# Sequential redesign of a nanobody against a bacterial UDP-N-acetylglucosamine 2-epimerase domain-containing protein

The target was a bacterial UDP-N-acetylglucosamine 2-epimerase domain-containing protein, and the binder was a nanobody; residues are numbered sequentially along each chain.

Target sequence: MKRQAILIFSHELTGEQKKELKDKWGVNRIVPMPEDILETWGNVPPEIPSLKGFVRPVLEWLVKVAFPDDVVLVQGDFGATFIVVNFSLKLGLVPVYSTTKRDVTEEAYPGGEVRQNRIFKHQMFRRYEE

Starting nanobody sequence: QVQLVESGGGLVQAGGSLRLSCAASGRTDSLVAMGWFRQAPGKEREFVAVVWTSPGRTDYAHSVKGRFTISRDNAKNTVYLQMNSLKPEDTAVYYCAVEILSPDVDLERYWGQGTQVTVSS

Here is the predicted structure of the unmutated complex.
Amino acid sequence: MKRQAILIFSHELTGEQKKELKDKWGVNRIVPMPEDILETWGNVPPEIPSLKGFVRPVLEWLVKVAFPDDVVLVQGDFGATFIVVNFSLKLGLVPVYSTTKRDVTEEAYPGGEVRQNRIFKHQMFRRYEE
Amino acid sequence: QVQLVESGGGLVQAGGSLRLSCAASGRTDSLVAMGWFRQAPGKEREFVAVVWTSPGRTDYAHSVKGRFTISRDNAKNTVYLQMNSLKPEDTAVYYCAVEILSPDVDLERYWGQGTQVTVSS
């Protein structure tokens, strides 16, 4: 079975994320949002009380590109994410999110000064659970 | 809100072929999938085949794989089931089914009335 990873995600995948999708999830094709869907997903209005109508174009697109057992990476607005994850489960998809771990590095400077840098590194994709 | 019209059933000798059709009308702009189920006398309704709106995506029950082919005419919102190498075990009422994305962002399934397929020895 030729599994896809469908991205409902506003950032570019890192090399680590692409490698995990291939190696651990059996994904052989990445399907990003087209520009209009990305604009919708990235611009969830904070002033409206209901998101179902607003996210419907994202769901219609998902129907057109997804097949059961595909992985779907969903990260964004909390409410929009909840709607899309629940719908993905009904389609028989595998919704996931990226977990991160804080990584601390140290950098030595002339004069003996040491500075700490804190970054968040991808750790794994985790399934949304019911 | 969706009407399904099935056709193509009938009586056929074992080893023969039939082609079922199902035309969907009404709220068809939100179709997710179209497919076929069947129910033999005294048995539960069972999945036969499905075609998804995503291009080239189909699935089949093990018992029909390699003998049946599902296809879709998107312009007519019509699904077909080509049934080859028919066996008496394929005798059943065949039901068209469609799944629609509802206004409440849920999946709704609609059923046809069924068409009888009888395969004689």
């Amino acid at each position: 079975m030729k599994r896809q990873a469908i991205l409902i995600f506003s950032h570019e995948l890192t090399g680590e994320q692409k490698k995990e999708l291939k190696d651990k999830w059996g994904v052989n094709r990445i399907v990003p949002m087209p520009e209009d869907i990305l604009e919708t997903w990235g611009n969830v209005p904070p002033e409206i009380p209901s998101l179902k109508g607003f996210v419907r174009p994202v769901l219609e697109w998902l129907v057109k590109v997804a097949f059961p057992d595909d992985v779907v990476l969903v990260q964004g607005d909390f409410g929009a994410t909840f709607i899309v994850v629940n719908f993905s489960l009904k389609l028989g998809l595998v919704p996931v999110y990226s977990t991160t771990k804080r990584d601390v590095t140290e950098e030595a400077y002339p004069g003996g000064e040491v500075r700490q840098n804190r970054i968040f590194k991808h750790q794994m994709f985790r399934r949304y659970e019911e | 809100q969706v009407q399904l019209v099935e056709s193509g059933g009938g009586l056929v000798q074992a080893g023969g072929s039939l082609r079922l059709s199902c035309a969907a009308s009404g709220r068809t702009d939100s179709l997710v999938a179209m497919g076929w189920f069947r129910q033999a006398p005294g048995k539960e309704r069972e999945f036969v085949a499905v075609v998804w709106t995503s291009p080239g995506r189909t699935d089949y029950a093990h018992s029909v794989k390699g003998r049946f082919t599902i296809s879709r005419d998107n312009a007519k919102n019509t699904v077909y089931l080509q049934m080859n190498s028919l066996k008496p075990e394929d005798t059943a009422v065949y039901y068209c089914a469609v799944e629609i994305l509802s206004p409440d962002v849920d999946l709704e399934r609609y059923w046809g009335q069924g068409t009888q397929v009888t395969v004689s020895s």

All structures and all effects on binding reported here were computed with a structure prediction model; none was measured in a laboratory.

1. The first variant combined Ala33 to Thr in CDR1 with Val105 to Asp in CDR3. Predicted affinity was essentially unchanged, and the starting design remained the current lead. Neither Ala33 nor Thr33 held a steady target contact. Val105 had packed against target Lys52 and Leu59; Asp105 instead formed a salt bridge with target Arg56, bonded to the backbone of target Gly53 and still touched Leu59. Binder Trp52 gained contact with target Leu91, while binder Ser30 lost its hydrogen bond to Arg56. The new charge pairing was probably offset by the lost contacts.

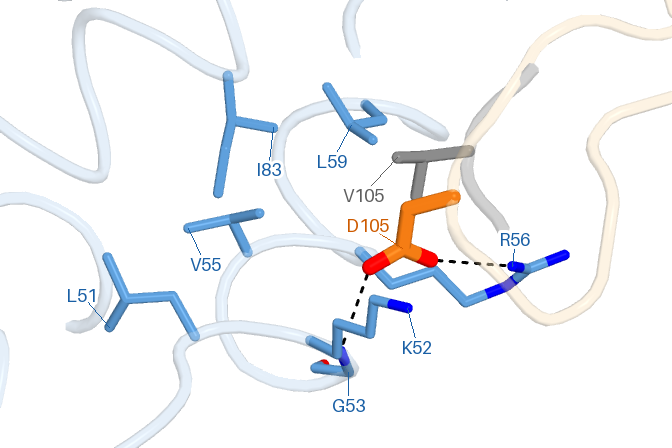
Val105 to Asp in close-up, with the old side chain in gray, the new one in orange and target residues, including Lys52, Gly53, Arg56 and Leu59, in blue. Here and below, any dashes link polar atoms that lie close in one sampled model; some don't hold up in repeat predictions, and the text doesn't count them.

2. The second variant paired Pro55 to Asn in CDR2 with Val105 to Asp. The modelled interaction became weaker, and neither mutation was kept. In the current lead, Pro55 only grazed target Lys64, whereas Val105 packed on Lys52 and Leu59. The variant's placement was too uncertain for its new contacts to be read, so the result could not be assigned to either position.

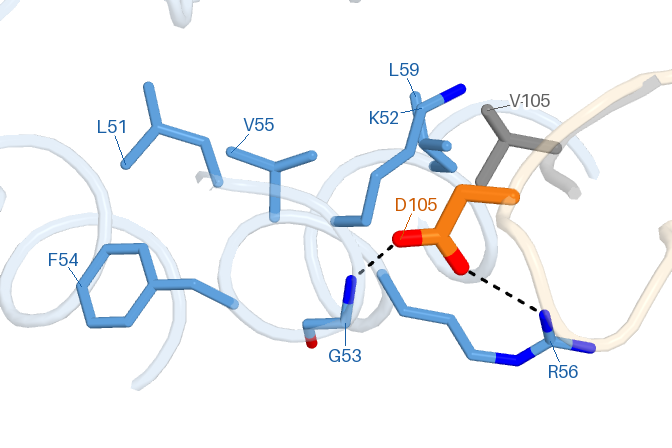
Close-up of Val105 to Asp, with target residues including Lys52, Gly53, Arg56 and Leu59.

3. Leu31 to Phe in CDR1, Arg57 to Asn in CDR2 and Asp106 to Val in CDR3 were introduced together. The variant was predicted to impair binding and was set aside. Leu31 had made only slight contact with target Val63, and Arg57 had lain against target Phe67. Asp106 had held a salt bridge with target Lys90, which an uncharged valine cannot form. That loss may have contributed, but the three mutations were not separated and the model gave no reliable view of the new interface.

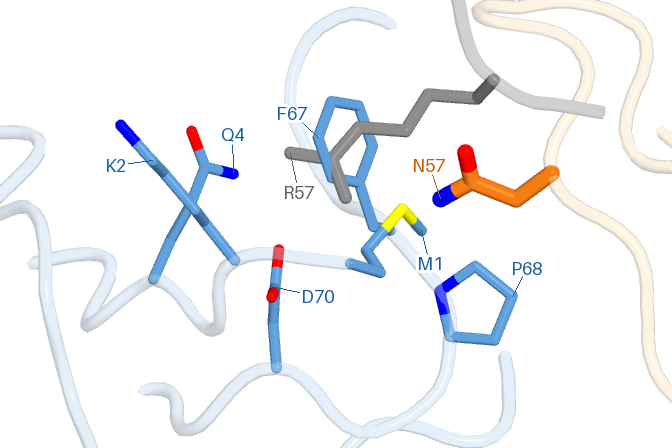
Close-up of Arg57 to Asn, with target residues including Phe67 and Pro68.

4. This variant carried Ser54 to Asn in CDR2 and Val105 to Trp in CDR3. Its predicted effect was negative, and the current lead stayed in place. Ser54 had lightly touched the target stretch from Val63 to Ala66, and Val105 had covered Lys52 and Leu59. Tryptophan is much larger than valine and may have been hard to accommodate there, although the asparagine could equally have been responsible. No trustworthy arrangement of the new side chains was obtained.

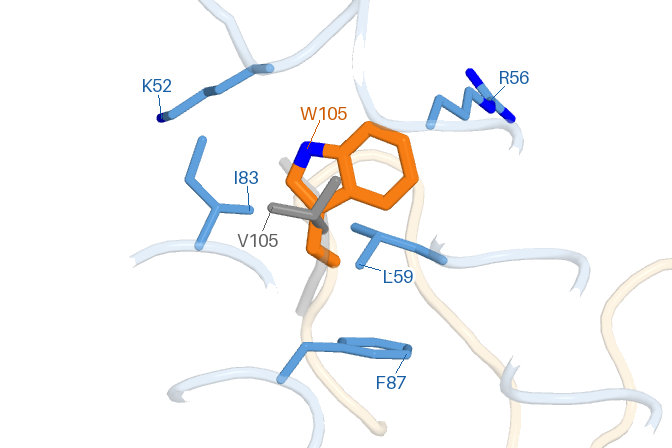
Close-up of Val105 to Trp, with target residues including Lys52, Arg56, Leu59 and Phe87.

5. Pro55 to Asn was then tested alone. Predicted affinity decreased, and proline was retained. Pro55 sat at the edge of the interface, with only a slight contact to target Lys64, so little direct contact was at stake. The asparagine could not be placed with confidence, and the contacts do not explain the decrease.

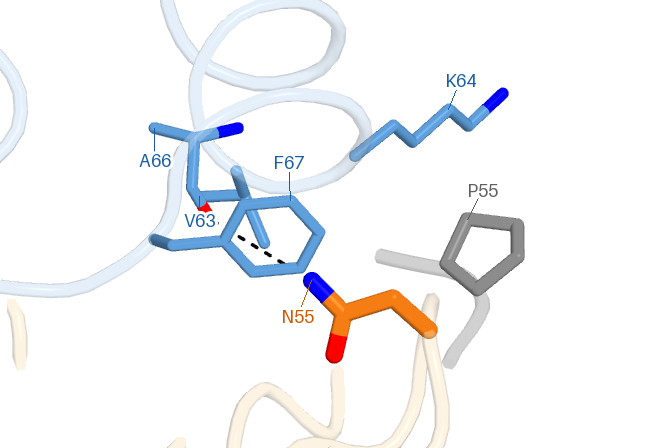
Close-up of Pro55 to Asn, with target residues Val63, Lys64, Ala66 and Phe67.

6. Pro103 to Asp, in CDR3, was made as a single mutation. It was predicted to improve binding, and the variant became the current lead. Residue 103 made only marginal contact with target Arg56 both before and after. The clearer change was next door, where binder Asp104 gained a salt bridge with target Lys52. Binder Arg27 also came near Arg56, an unfavorable pairing of like charges. A plausible reason for the net gain is that an extra negative charge suits a surface carrying Lys52 and Arg56.

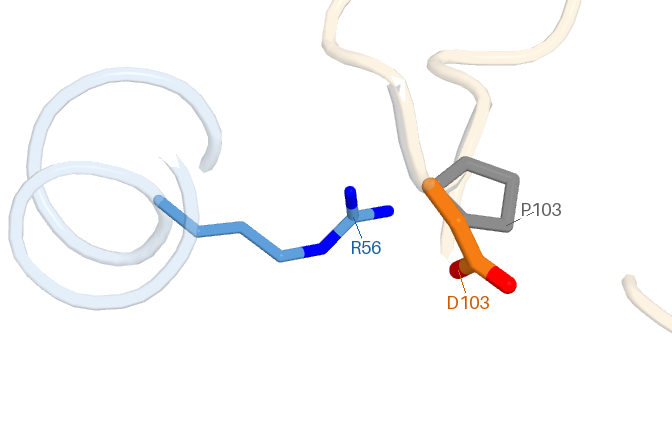
Close-up of Pro103 to Asp, with target residue Arg56.

7. Arg57 to Ala and Val105 to Asp were combined on the Asp103 background. The modelled interaction became much weaker, and the variant was not carried forward. Arg57 had packed on target Phe67, and Val105 on Lys52 and Leu59. Alanine offers far less surface than arginine, which may have cost contact with Phe67. Even so, the two mutations were not separated, and the predicted position of the altered loops was unreliable.

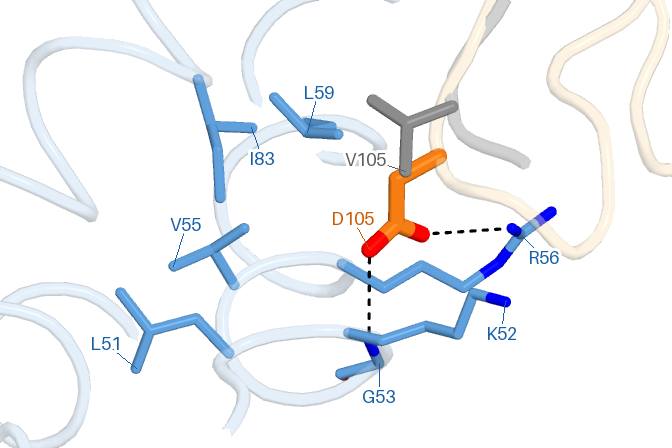
Close-up of Val105 to Asp, with target residues including Lys52, Gly53, Arg56 and Leu59.

8. Ser30 to Asp was a single mutation in CDR1. It was predicted to impair binding, so serine was kept. The hydrogen bond from Ser30 to target Arg56 was replaced by a salt bridge, but Asp30 also lay close to target Glu60. Binder Leu101 meanwhile lost its packing on target Leu59. Repulsion between the two acidic side chains may have outweighed the new pairing with Arg56.

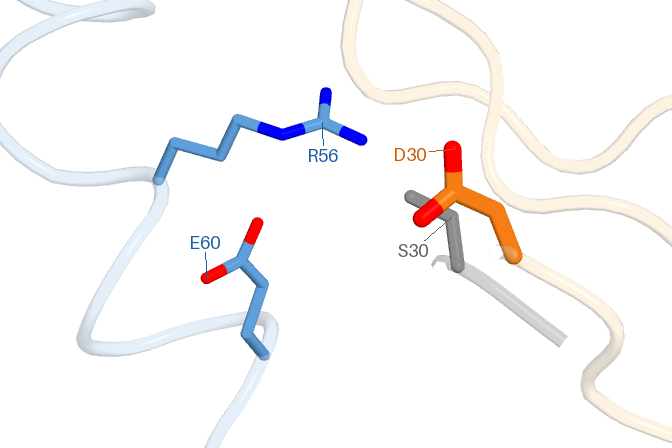
Close-up of Ser30 to Asp, with target residues Arg56 and Glu60.

9. Ile100 to Val and Val105 to Asp were both placed in CDR3. Predicted affinity decreased, and the current lead was unchanged. Residue 100 had no steady target contact in either form. Asp105 formed a salt bridge with target Arg56 and packed on Arg56 and Leu59, giving up the earlier contact with Lys52. Binder Arg27 was no longer crowded against Arg56. These changes look favorable on balance, so the contacts do not account for the result.

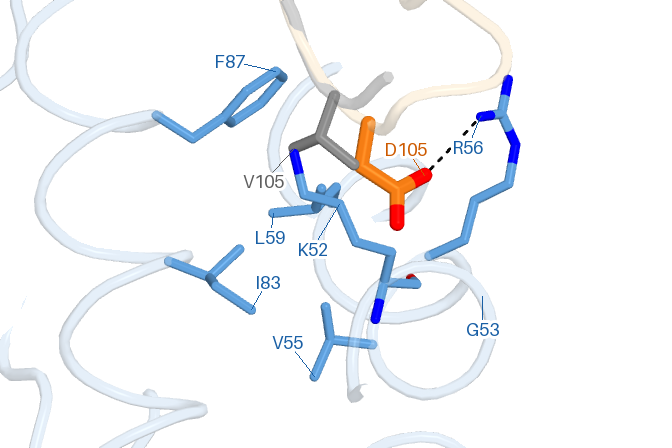
Close-up of Val105 to Asp, with target residues including Lys52, Gly53, Arg56 and Leu59.

10. Pro55 to Asn was made again, this time alongside Asp103. The predicted effect was strongly negative, and the mutation was dropped. In this lead, Pro55 brushed target Lys64 and Phe67. Those slight contacts seem too small to explain so large a loss, and the model offered no dependable placement for Asn55.

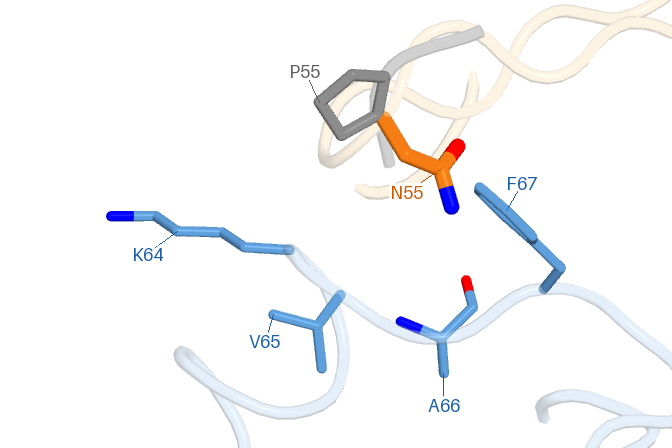
Close-up of Pro55 to Asn, laid onto the earlier design's pose, with target residues Lys64, Val65, Ala66 and Phe67.

11. Ser54 to Ala and Pro55 to Asn changed neighboring residues in CDR2. The variant was predicted to bind far more weakly, and the current lead was kept. Ser54 had packed on target Val65 and Phe67 and bonded to the backbone of target Ala66, while Pro55 made only light contact. Alanine cannot make that side-chain hydrogen bond, which may have contributed. The separate effects remained unresolved, as did the new contacts.

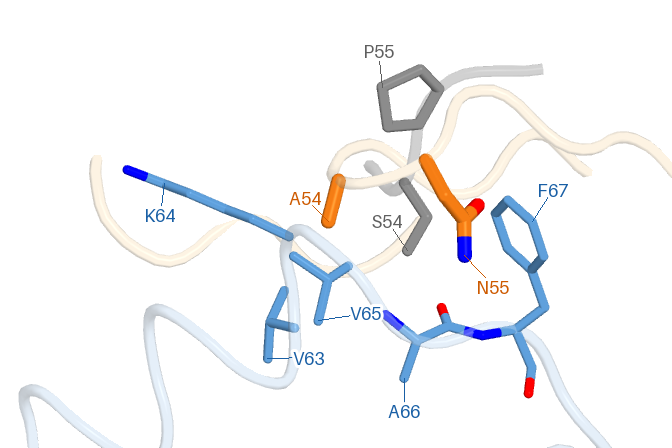
Close-up of Ser54 to Ala and Pro55 to Asn, laid onto the earlier design's pose, with target residues including Lys64, Ala66 and Phe67.

12. Ser54 to Ala was next joined with Arg57 to Ala, also in CDR2. Predicted affinity increased, and the variant became the current lead. Ala54 kept the packing on target Val65 and Phe67 but lost the hydrogen bond to the backbone of Ala66. Position 57 exchanged its contact with Phe67 for a faint one with target Pro68. The listed contacts therefore shrank, and they do not explain the gain, which belongs to the pair rather than to either alanine.

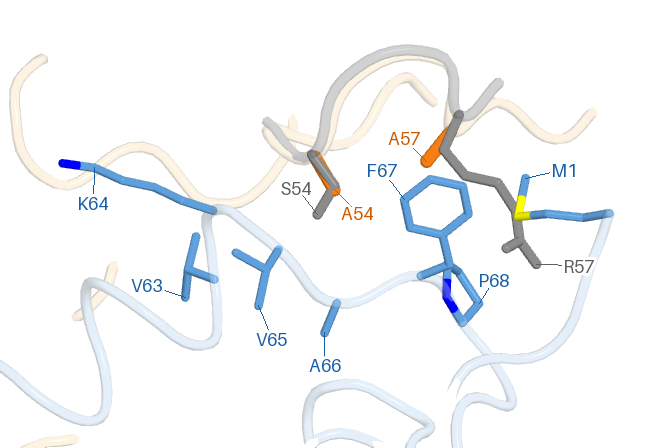
Close-up of Ser54 to Ala and Arg57 to Ala, with target residues including Val65, Ala66, Phe67 and Pro68.

13. Ala33 to Thr, Pro55 to Asn and Val105 to Asp were introduced together. The modelled interaction became stronger, and all three mutations were carried forward. Thr33 lightly touched target Leu91. Asn55 bonded to the backbone of target Ala66, and Asp105 bonded to that of Gly53, paired with Arg56 and packed on Leu59. Binder Trp52 extended its packing to target Ala66, Phe67 and Leu91. Against this, binder Ser30 lost its bond to Arg56, and Thr53 its packing on Val63 and Lys64. The new polar contacts and wider aromatic packing probably outweighed those losses, but no single mutation can claim the gain.

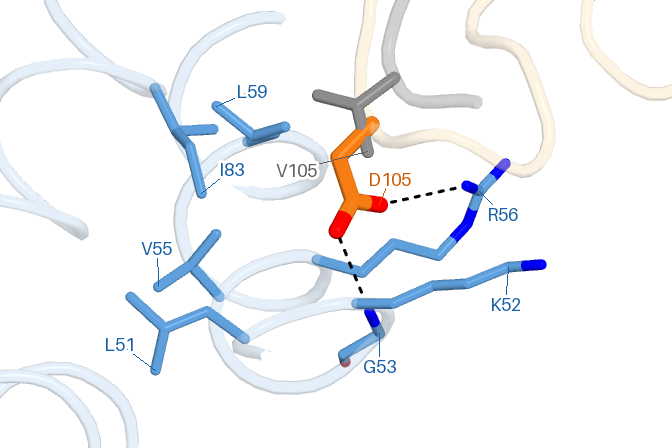
Close-up of Val105 to Asp, with target residues including Lys52, Gly53, Arg56 and Leu59.

14. Val32 to Pro in CDR1 was combined with Leu101 to Tyr and Ser102 to Lys in CDR3. The predicted effect was strongly negative, and the current lead was retained. Val32 had packed on target Val63. Leu101 had packed on Arg56, Leu59 and Phe87, and both Leu101 and Ser102 had bonded to Arg56 through their backbones. A lysine at 102 would bring positive charge toward Arg56, one possible source of the loss. The three mutations were not separated, and the resulting interface could not be modelled reliably.

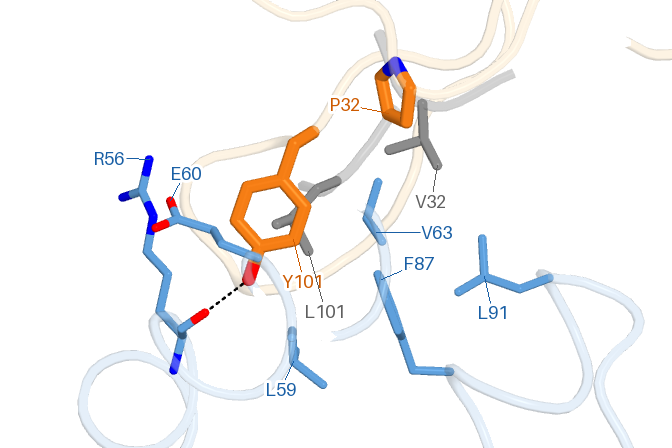
Close-up of Leu101 to Tyr and Val32 to Pro, with target residues including Arg56, Leu59, Val63 and Phe87.

15. Asp106 to Pro was a single mutation in CDR3. It was predicted to impair binding severely, and aspartate was kept. Asp106 had bonded to target Asn86 and formed a salt bridge with Lys90; Pro106 packed on Leu59 instead. Nearby acidic residues were rearranged, with Asp105 pairing with Lys90 and Asp103 with Arg56. However, the Asp104 bridge to Lys52, the Ser102 backbone bond to Arg56 and the Asp105 bond to the Gly53 backbone all disappeared. Proline has no charge to offer Lys90, and the substitute pairings apparently did not compensate.

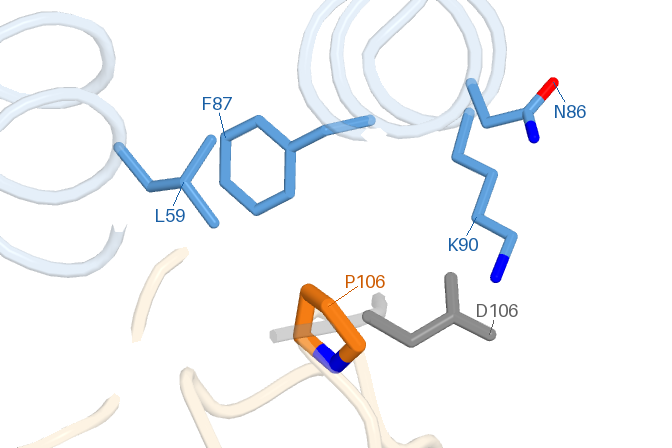
Close-up of Asp106 to Pro, with target residues Leu59, Asn86, Phe87 and Lys90.

16. Asp59 to Val was made alone in CDR2. Predicted affinity increased, and the variant became the current lead. Both side chains packed on target Pro68, but nonpolar valine is probably the better match for proline. Binder Asn55 also gained packing on Phe67, Ala57 on Pro68 and Leu101 on Glu60, while Ala54 lost its contact with Lys64.

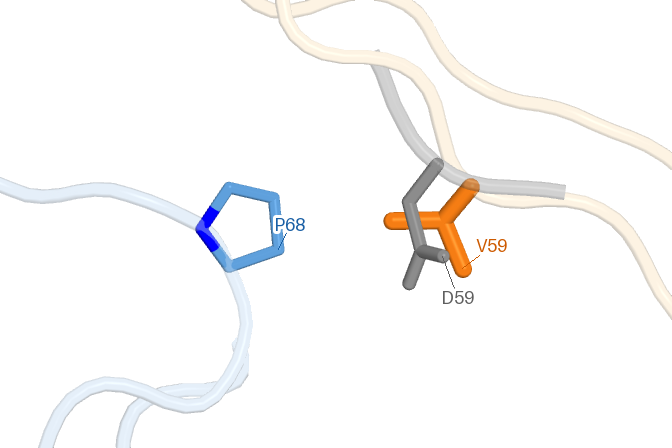
Close-up of Asp59 to Val, with target residue Pro68.

17. Val59 to Lys, Leu101 to Lys and Asp103 to Glu were tested together. The modelled interaction weakened greatly, and none of the mutations was adopted. Val59 had packed on Pro68, Leu101 had covered Arg56, Leu59, Glu60 and Phe87, and Asp103 had only skimmed Lys52 and Arg56. Replacing nonpolar Leu101 with a charged lysine beside Arg56 was probably unfavorable, but the contributions were not isolated and the new contacts remained unclear.

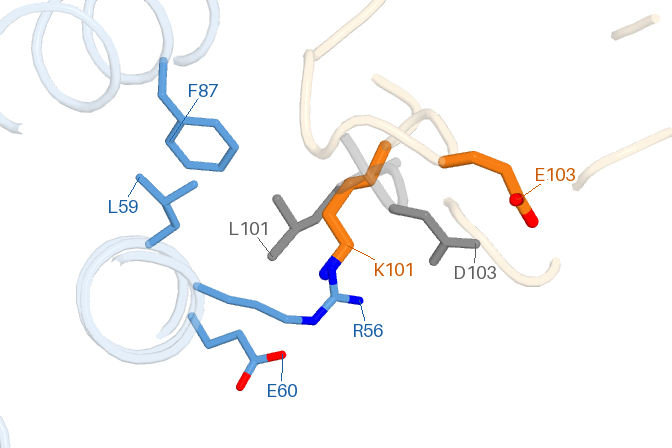
Close-up of Leu101 to Lys and Asp103 to Glu, with target residues Arg56, Leu59, Glu60 and Phe87.

The best design overall was the variant from paragraph 16, predicted to bind far more strongly than the starting nanobody. It carried Ala33 to Thr, Ser54 to Ala, Pro55 to Asn, Arg57 to Ala, Asp59 to Val, Pro103 to Asp and Val105 to Asp.

Final nanobody sequence: QVQLVESGGGLVQAGGSLRLSCAASGRTDSLVTMGWFRQAPGKEREFVAVVWTANGATVYAHSVKGRFTISRDNAKNTVYLQMNSLKPEDTAVYYCAVEILSDDDDLERYWGQGTQVTVSS

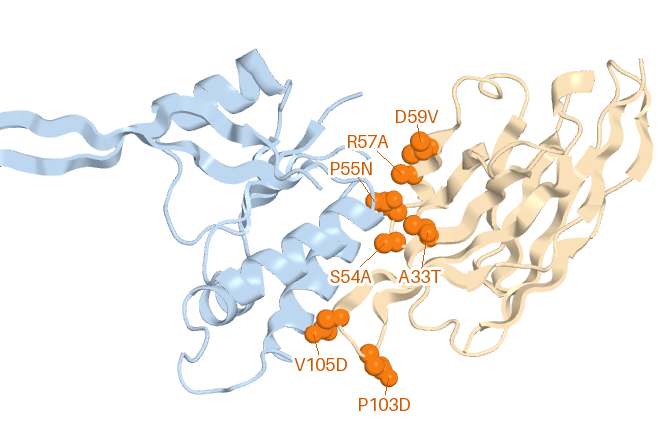
The whole final complex, with the target in pale blue, the binder in pale orange and the side chains that differ from the start shown as orange spheres.

What the target wants from a binder, according to these predictions, is an acidic CDR3 beside a largely nonpolar CDR2. In CDR3, Asp104, Asp105 and Asp106 face Lys52, Arg56 and Lys90 respectively. Asp106 has the clearest support, since proline there was strongly unfavorable on its own. Asp103 helped as a single mutation, whereas Asp105 depended on context: it appeared in neutral, unfavorable and favorable combinations. Position 101 favors leucine, which lies among Leu59, Glu60 and Phe87; tyrosine and lysine appeared only in losing combinations.

In CDR2, Trp52 spans Ala66, Phe67, Pro68, Leu91 and Leu93, and valine at 59 suits Pro68. Small residues at 54 and 57 were favored as a pair, but alanine at either position also occurred in poor combinations. Asn55 was unfavorable alone, yet was part of a favorable set once both alanines were present. The predictions advise against removing the acid at 106, adding one at 30 near Glu60, or placing lysine near Arg56, though the evidence on lysine comes only from combined mutations.